# A minibinder against a DUF488 domain protein

The target was a DUF488 domain-containing protein from Bacillota, and the starting design was a helical minibinder of 88 residues. All structures and outcomes here were computed, not measured, and real binding may differ.

Target sequence: MEVFTLSAFETSAEAFFTTLRRRHADLVLDVRLRNTNQLCGFTKKKDLEFLVPALTGAAYRHDLQLAPSPGLLDAYRHKDIPWETYRTRYRAEMEEAGAVEHFHKEYGRFHCVCILGTATAKRRSHSEVLAELV

Starting design: SREELLKRLEKADKEASKIVKFIFEIEDWEDPEDDLIYAADKVDEVIENKNREEKIKILKTALKVLEKSDNEQVKLIAEYVKQVLKNQ

Predicted starting complex, target first:
């Protein structure tokens, strides 16, 4: 199994779907805590549920067990904690939840998994940490 | 003052106060588009498990405070709240 990350931010539809096709992704695994508001544009859950399979043939899944807790995300986004603290705590949340076992049980049949997160040029995302764990 | 406004808002509606306080705490709006989505997500989170009448009350109460702001980003969130209200 190959695993890579993409972000819902700082992208275009062309770049996003071209990357999925070029990498031969067969699953887009969305690990965002929230992904439904209209400001997300094409990356909102309702649109990705259609666009991912239609444009790439990959499956799309949203998995809240792999998302950070709301309090942890808020602490990081408000800059109350630095990246290293966020990374360590997210890893601990995933260990407590059995996230790696869950990931392989639910998604182990896939060959190339894109983990969809929220990284920007200025801010790292838990998707990077999950990709290291699996 | 902002502190006095938030105290009055909390007495009027605790859920609306959560929204406004969260938005006012966004530091510098360094990533405006990203922070705007983050603020919108907080609005959605606060009302997620509320009935229609509760959502309308919370959103209208928050909007009264948000729409008075001189901050361009807060004005954009106020427009988001107006849109969510229309959909109720």
């Amino acid at each position: 199994m190959e695993v890579f990350t993409l972000s819902a931010f700082e992208t275009s539809a062309e770049a996003f779907f071209t990357t999925l096709r070029r990498r031969h992704a067969d699953l887009v695994l969305d690990v965002r805590l929230r992904n439904t508001n209209q400001l997300c544009g094409f990356t909102k859950k309702k649109d990705l549920e259609f666009l991912v399979p239609a444009l790439t043939g990959a499956a799309y899944r949203h998995d809240l067990q792999l998302a950070p807790s709301p309090g942890l995300l808020d602490a990081y986004r408000h800059k109350d904690i630095p990246w290293e603290t966020y990374r360590t705590r997210y890893r601990a949340e995933m260990e407590e939840a059995g996230a790696v076992e869950h990931f392989h049980k639910e998604y182990g049949r896939f060959h190339c998994v894109c983990i969809l997160g929220t990284a920007t040029a200025k801010r790292r995302s838990h998707s990077e940490v999950l990709a290291e764990l699996v | 003052s902002r502190e006095e406004l938030l105290k009055r808002l909390e007495k009027a509606d605790k859920e609306a106060s959560k929204i406004v306080k969260f938005i006012f705490e966004i530091e510098d709006w360094e990533d405006p588009e990203d922070d705007l989505i983050y603020a919108a997500d907080k609005v959605d989170e606060v009302i997620e498990n509320k009935n229609r009448e509760e959502k309308i009350k919370i959103l209208k109460t928050a909007l009264k405070v948000l729409e008075k702001s001189d901050n361009e980003q807060v004005k954009l969130i106020a427009e988001y709240v107006k849109q969510v209200l229309k959909n109720q």

The binder rested mainly on its third helix. L36 and I37 met a hydrophobic patch formed by the target's F9, L39 and C40, joined by Y80 from helix 5. D34 formed salt bridges with target R77 and R123, and D35 with R77, while Y38 and K42 engaged target D74. Further along, D41, E45 and E48 gathered around target R34. Outside this helix, F22 lay against target H78, and the loop residue E30 paired with target K79.

Mutant 1. For E25Q/D34F/E45H, predicted binding was essentially unchanged, and the starting design remained the parent, the design on which further changes were made. F34 replaced the aspartate's salt bridges with packing against target R77, T120 and R123, while still touching F9. Q25 settled against target H78, and H45 stayed on target R34. Gains and losses may have cancelled.

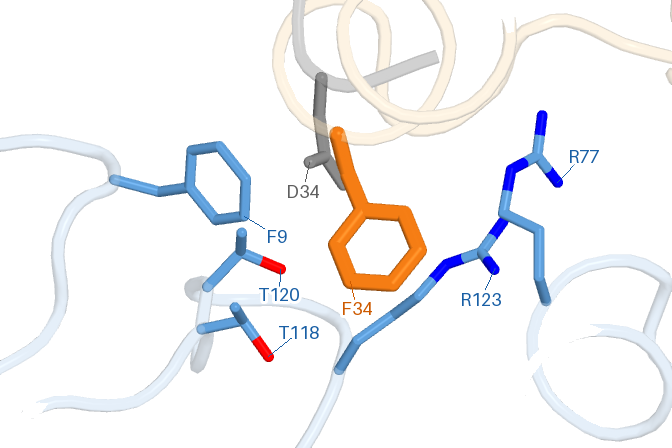
D34F near target F9, R77, T120 and R123, with the old side chain gray, the new one orange and target residues blue. In every panel, a dashed line is a polar contact in that particular model; the text follows the consensus of the predictions, so the two can differ.

Mutant 2. With K7E/F22L/D41H, the binder was predicted to hold the target more firmly, and this became the parent. D41 had hydrogen-bonded to target N37; H41 lay against target R34 and N37 and bonded to the backbone of T36 and N37. Position 7 made no lasting contact, and L22 still touched target H78. The imidazole's fit to the loop is a plausible cause, though it was not tested alone.

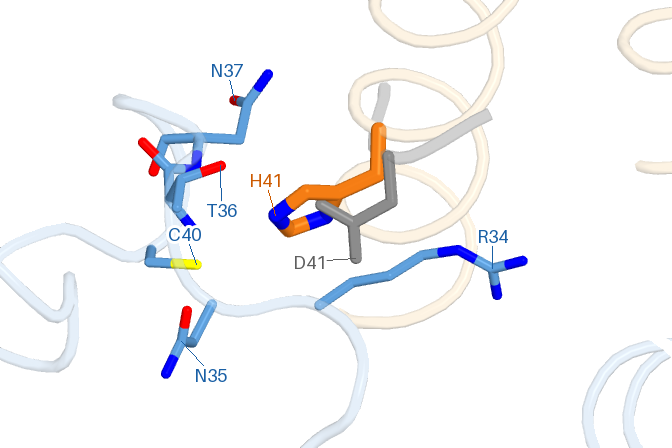
D41H beside target R34, N35, T36 and N37.

Mutant 3. E25G moved predicted binding in neither direction, and the parent was kept. Glycine removed a hydrogen bond from helix 2 to target H78, which suggests that this bond contributed little.

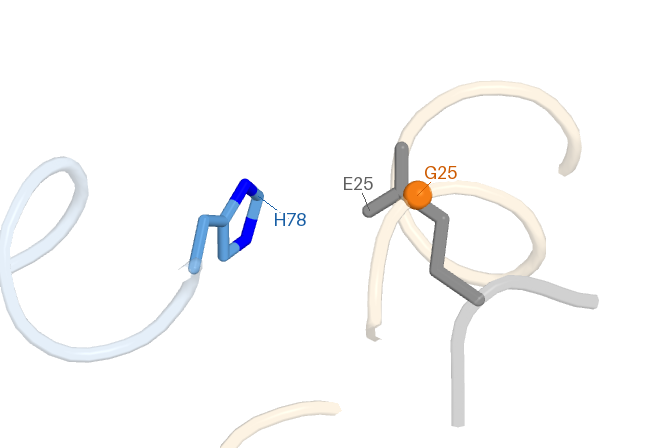
E25G beside target H78.

Mutant 4. The modelled interaction suffered greatly with I37W, which was discarded. Isoleucine had fitted against target F9, L39 and C40; tryptophan lost L39 and reached target R34 instead. The indole was probably too bulky for a patch suited to a compact, branched side chain.

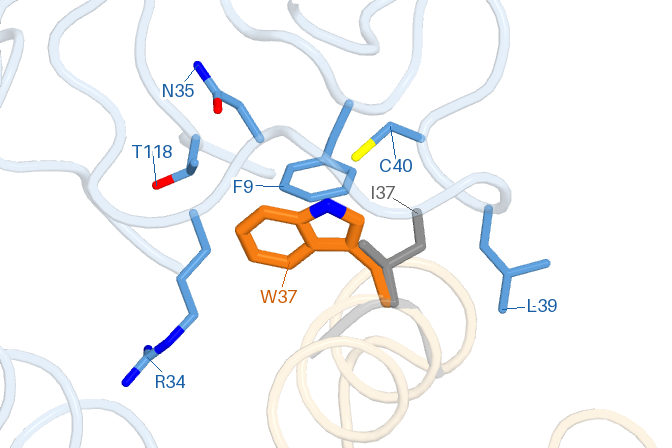
I37W among target F9, R34, L39 and C40.

Mutant 5. For E30Q/Y38F/D44T, predicted binding deteriorated sharply, and the parent stood. Lacking the tyrosine hydroxyl, F38 still lay on target R77 but could not hydrogen-bond to target D74 and H78. T44 gave up a bond to target N37, while position 30 made only glancing contact before and after. The missing hydrogen bonds probably mattered, but their shares cannot be separated.

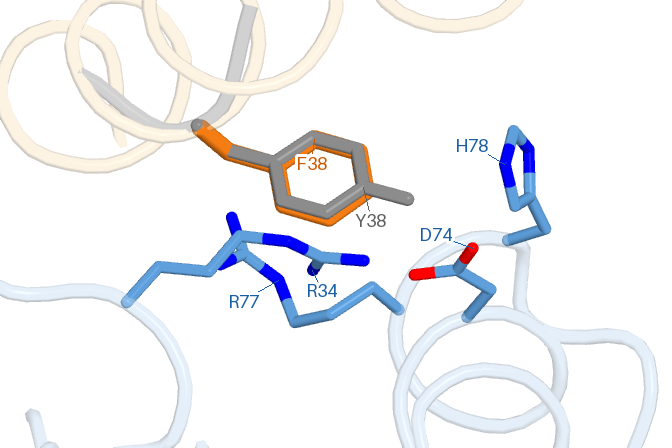
Y38F with target D74, R77 and H78.

Mutant 6. With D34Y, the binder was predicted to grip far more firmly, and the change was carried forward. The aspartate had touched target F9 and paired with R123; tyrosine spread across target F9, R77, T120 and R123, and binder E30 gained contacts with target K122. Aromatic rings pack well against both phenylalanine and arginine, which may have outweighed the lost salt bridge. Phenylalanine had reached the same residues in mutant 1 without benefit, so either the hydroxyl or the other differences between those designs mattered.

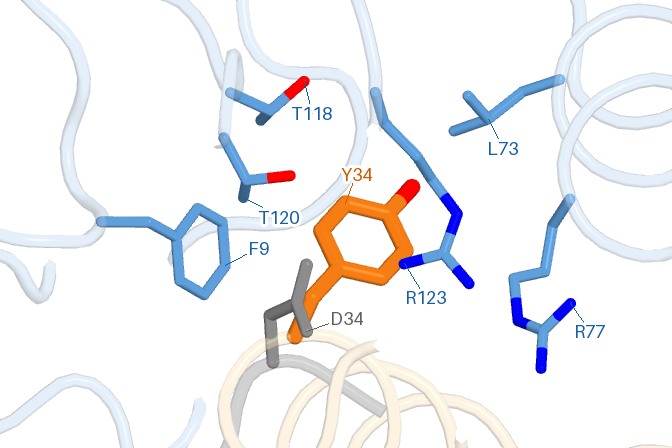
D34Y among target F9, R77, T120 and R123.

Mutant 7. D35F sent predicted binding steeply downward and was dropped. D35 had bridged target R77 and R123. The mutant could not be placed reliably, so its contacts are unknown, but removing a negative charge between two arginines is a likely cause.

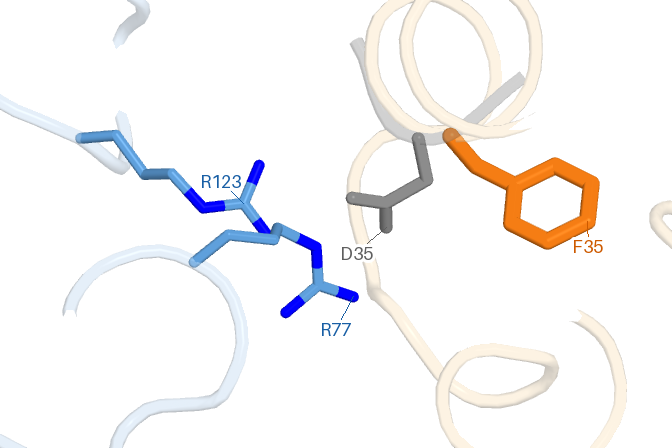
D35F, laid onto the parent's pose, beside target R77 and R123.

Mutant 8. The computed interaction suffered with E30W, and the parent was retained. In the loop before helix 3, tryptophan lay against target K79, K122 and R123 but gave up the salt bridge to K79. Binder D31 and D35 also lost their pairing with target R123. Added surface apparently did not repay the lost charge interactions.

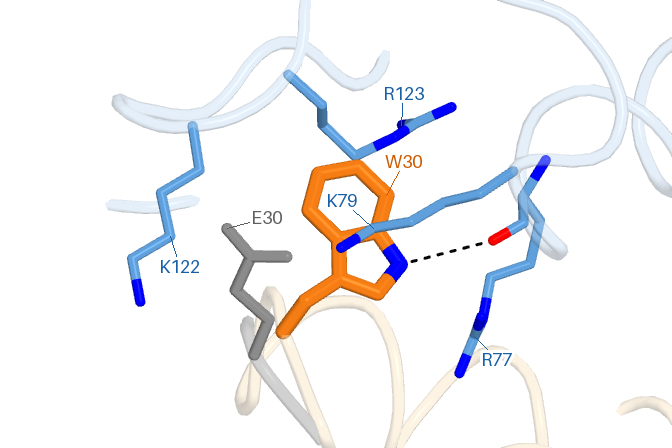
E30W with target R77, K79, K122 and R123.

Mutant 9. For Y38L/A40V/Y80F, binding was expected to deteriorate greatly, and none was kept. L38 lost the hydrogen bonds to target D74 and H78. F80 lost its bond to target N37 and its packing against the target's Q38 and L39, although V40 added contact with N37. The loss of either tyrosine could have been responsible.

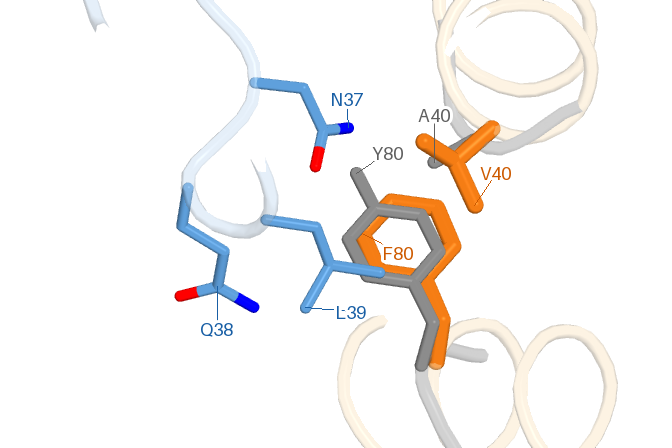
Y80F and A40V near target N37, Q38 and L39.

Mutant 10. With D28Y/K42R/E45D, the modelled binder held less firmly, so the parent stayed. R42 and D45 preserved the salt bridges to target D74 and R34, respectively, though the shorter D45 lost its packing. In the loop, Y28 surrendered salt bridges to target R77 and K79 for only marginal contact, perhaps the costliest of the changes.

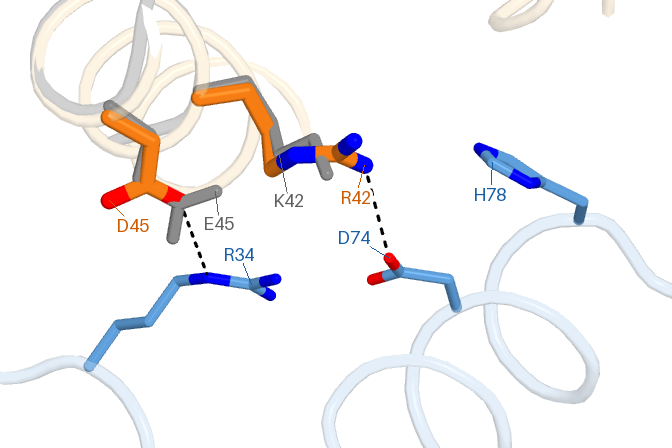
K42R and E45D near target R34, D74 and H78.

Mutant 11. For E25P/Y34W/Y38P, the predicted direction was sharply downward, and the mutant was set aside. W34 reached further, to target L73, Y76 and T118, but left R77, and P38 lost the bonds to target D74 and H78. Proline lacks a backbone amide hydrogen, so helices 2 and 3 may also have been strained. The tryptophan's own effect was not isolated.

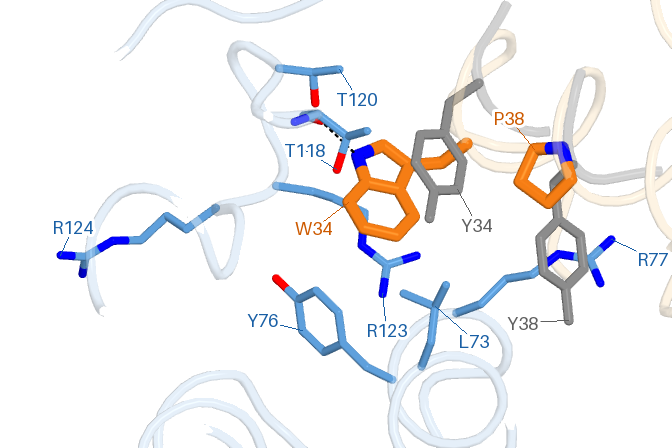
Y34W and Y38P with target L73, Y76, R77, T118 and R123.

Mutant 12. The predicted interaction was largely unaffected by H41E, and histidine was kept. Glutamate lost the hydrogen bonds to the target backbone from N35 to N37 but found a salt bridge with target R77, which may have compensated. Binder Y38 also lost its bond to target D74 while packing closer to H78, so that bond alone seemed dispensable.

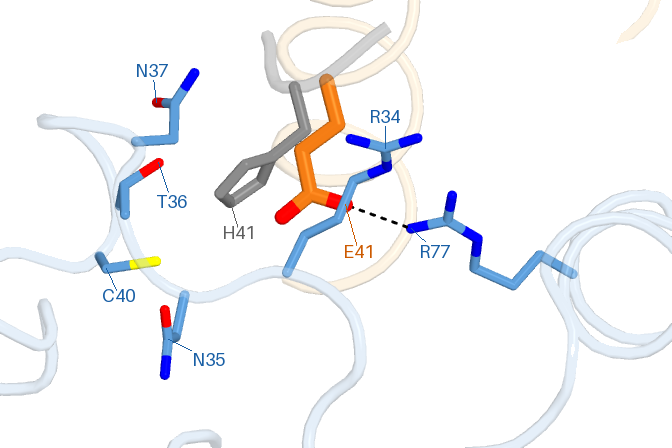
H41E with target R34, N35, T36, N37 and R77.

Mutant 13. For I26Q, computed binding stayed about level, and the parent was unchanged. Isoleucine in helix 2 had only grazed target R77, whereas glutamine hydrogen-bonded to it. Any gain may have been offset as binder D28 lost its salt bridge to target K79, and binder Q83 its bond to target Q38.

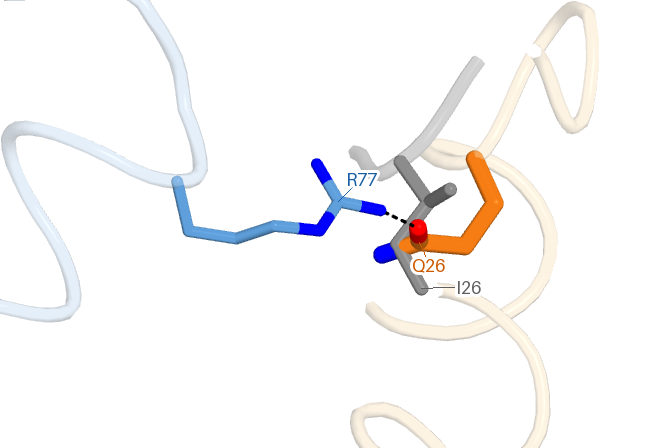
I26Q beside target R77.

Mutant 14. With E25I/D28L/Y38L, the predicted hold was far weaker, and the changes were discarded. I25 gained packing on target H78, but L28 lost the salt bridges to target R77 and K79, and L38 the bonds to target D74 and H78. Aliphatic side chains seemed poor substitutes along this polar stretch.

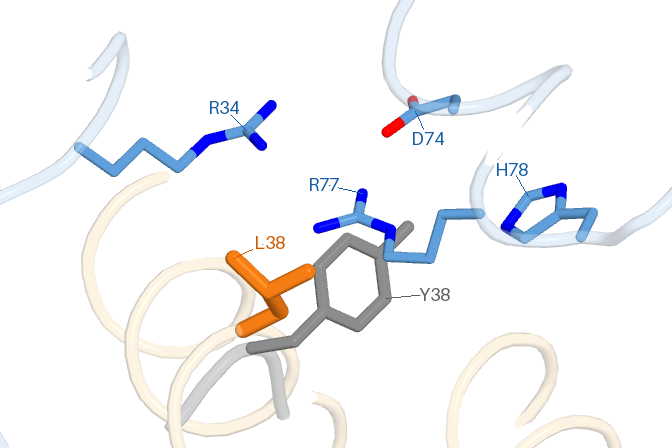
Y38L with target D74, R77 and H78.

Mutant 15. D28F moved predicted binding downward and was not kept. Phenylalanine merely brushed target R77, where aspartate had paired with both R77 and K79, and binder E30 lost its packing on target K122. This single change supported the inference from mutants 10 and 14 that position 28 benefits from a negative charge.

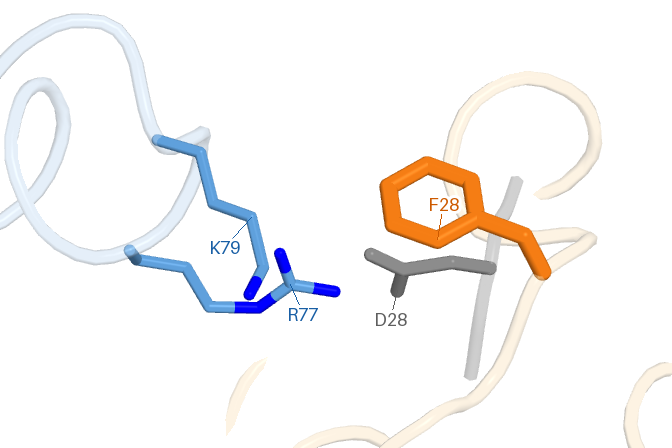
D28F beside target R77 and K79.

Mutant 16. The modelled interaction was scarcely affected by E33R, and the parent remained. Both side chains lay against target F9, while a hydrogen bond moved from the backbone of target E10 to that of L39. Tolerance of the reversed charge suggests that packing mattered more than charge here.

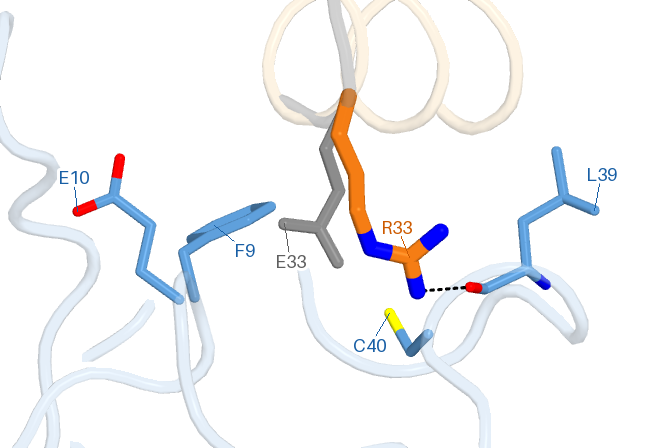
E33R with target F9, E10 and L39.

Mutant 17. For D35F/I37E/H41D, predicted binding deteriorated severely, and the mutant was dropped. No dependable arrangement of the complex emerged, leaving the new contacts unknown. D35F had already been very costly alone, and I37E may have added a penalty by presenting a charge to the target's hydrophobic patch.

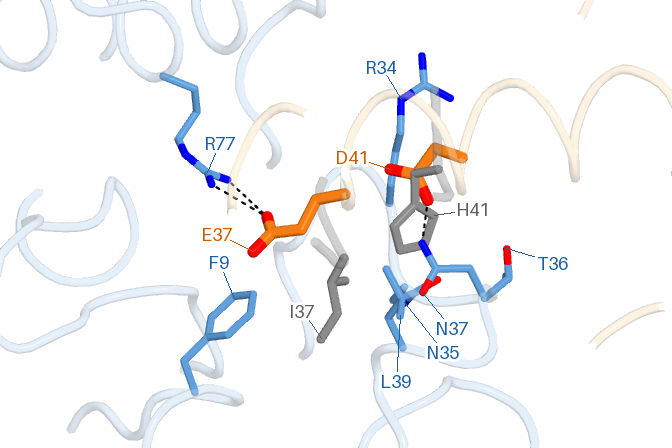
H41D and I37E with target F9, R34, N37 and L39.

Mutant 18. With E30Y/Y34W/I37D, the binder was expected to hold far less firmly, and the parent stood. D37 kept contact with target F9 but lost L39 and C40, and Y30 lost the salt bridge to target K79. W34 again spread widely, reaching target L73, Y76 and T118. A carboxylate on the hydrophobic patch was a likely liability, though no change was isolated.

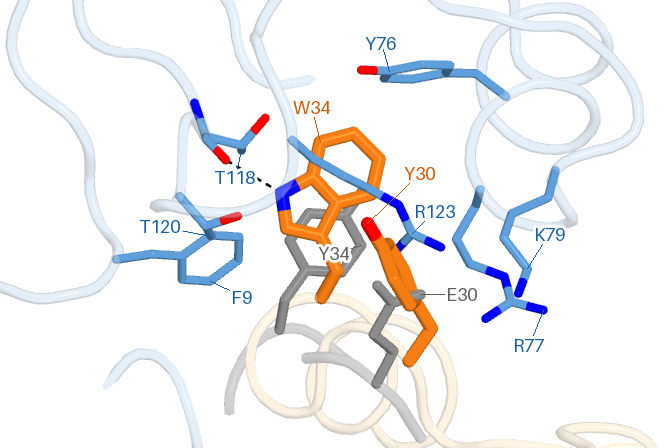
Y34W and E30Y with target F9, Y76, K79, T118 and R123.

The best design was mutant 6, which carried K7E/F22L/D34Y/D41H. Its interface was modelled with confidence, and its predicted binding was far better than that of the start.

Final design: SREELLERLEKADKEASKIVKLIFEIEDWEDPEYDLIYAAHKVDEVIENKNREEKIKILKTALKVLEKSDNEQVKLIAEYVKQVLKNQ

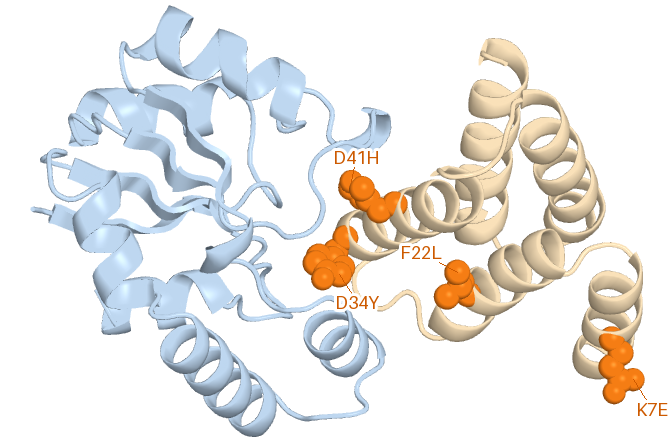
The final complex, with the target pale blue, the binder pale orange and side chains that differ from the start as orange spheres.

The predictions favor a binder whose third helix carries the interface: tyrosine at 34 against target F9 and the nearby arginines, aspartate at 35 between target R77 and R123, and a compact hydrophobic residue such as isoleucine at 37. Tyrosine at 38, facing target D74 and H78, also appears preferred, although it was only replaced alongside other changes. Position 41 accepts histidine or glutamate, and the loop does best with acids at 28 and 30, near target R77 and K79. Positions 25, 26 and 33 allow some latitude. The predictions argue against trading the acids at 28, 30 or 35 for aromatic rings, against bulk and probably charge at 37, and, less directly, against proline in the contacting helices.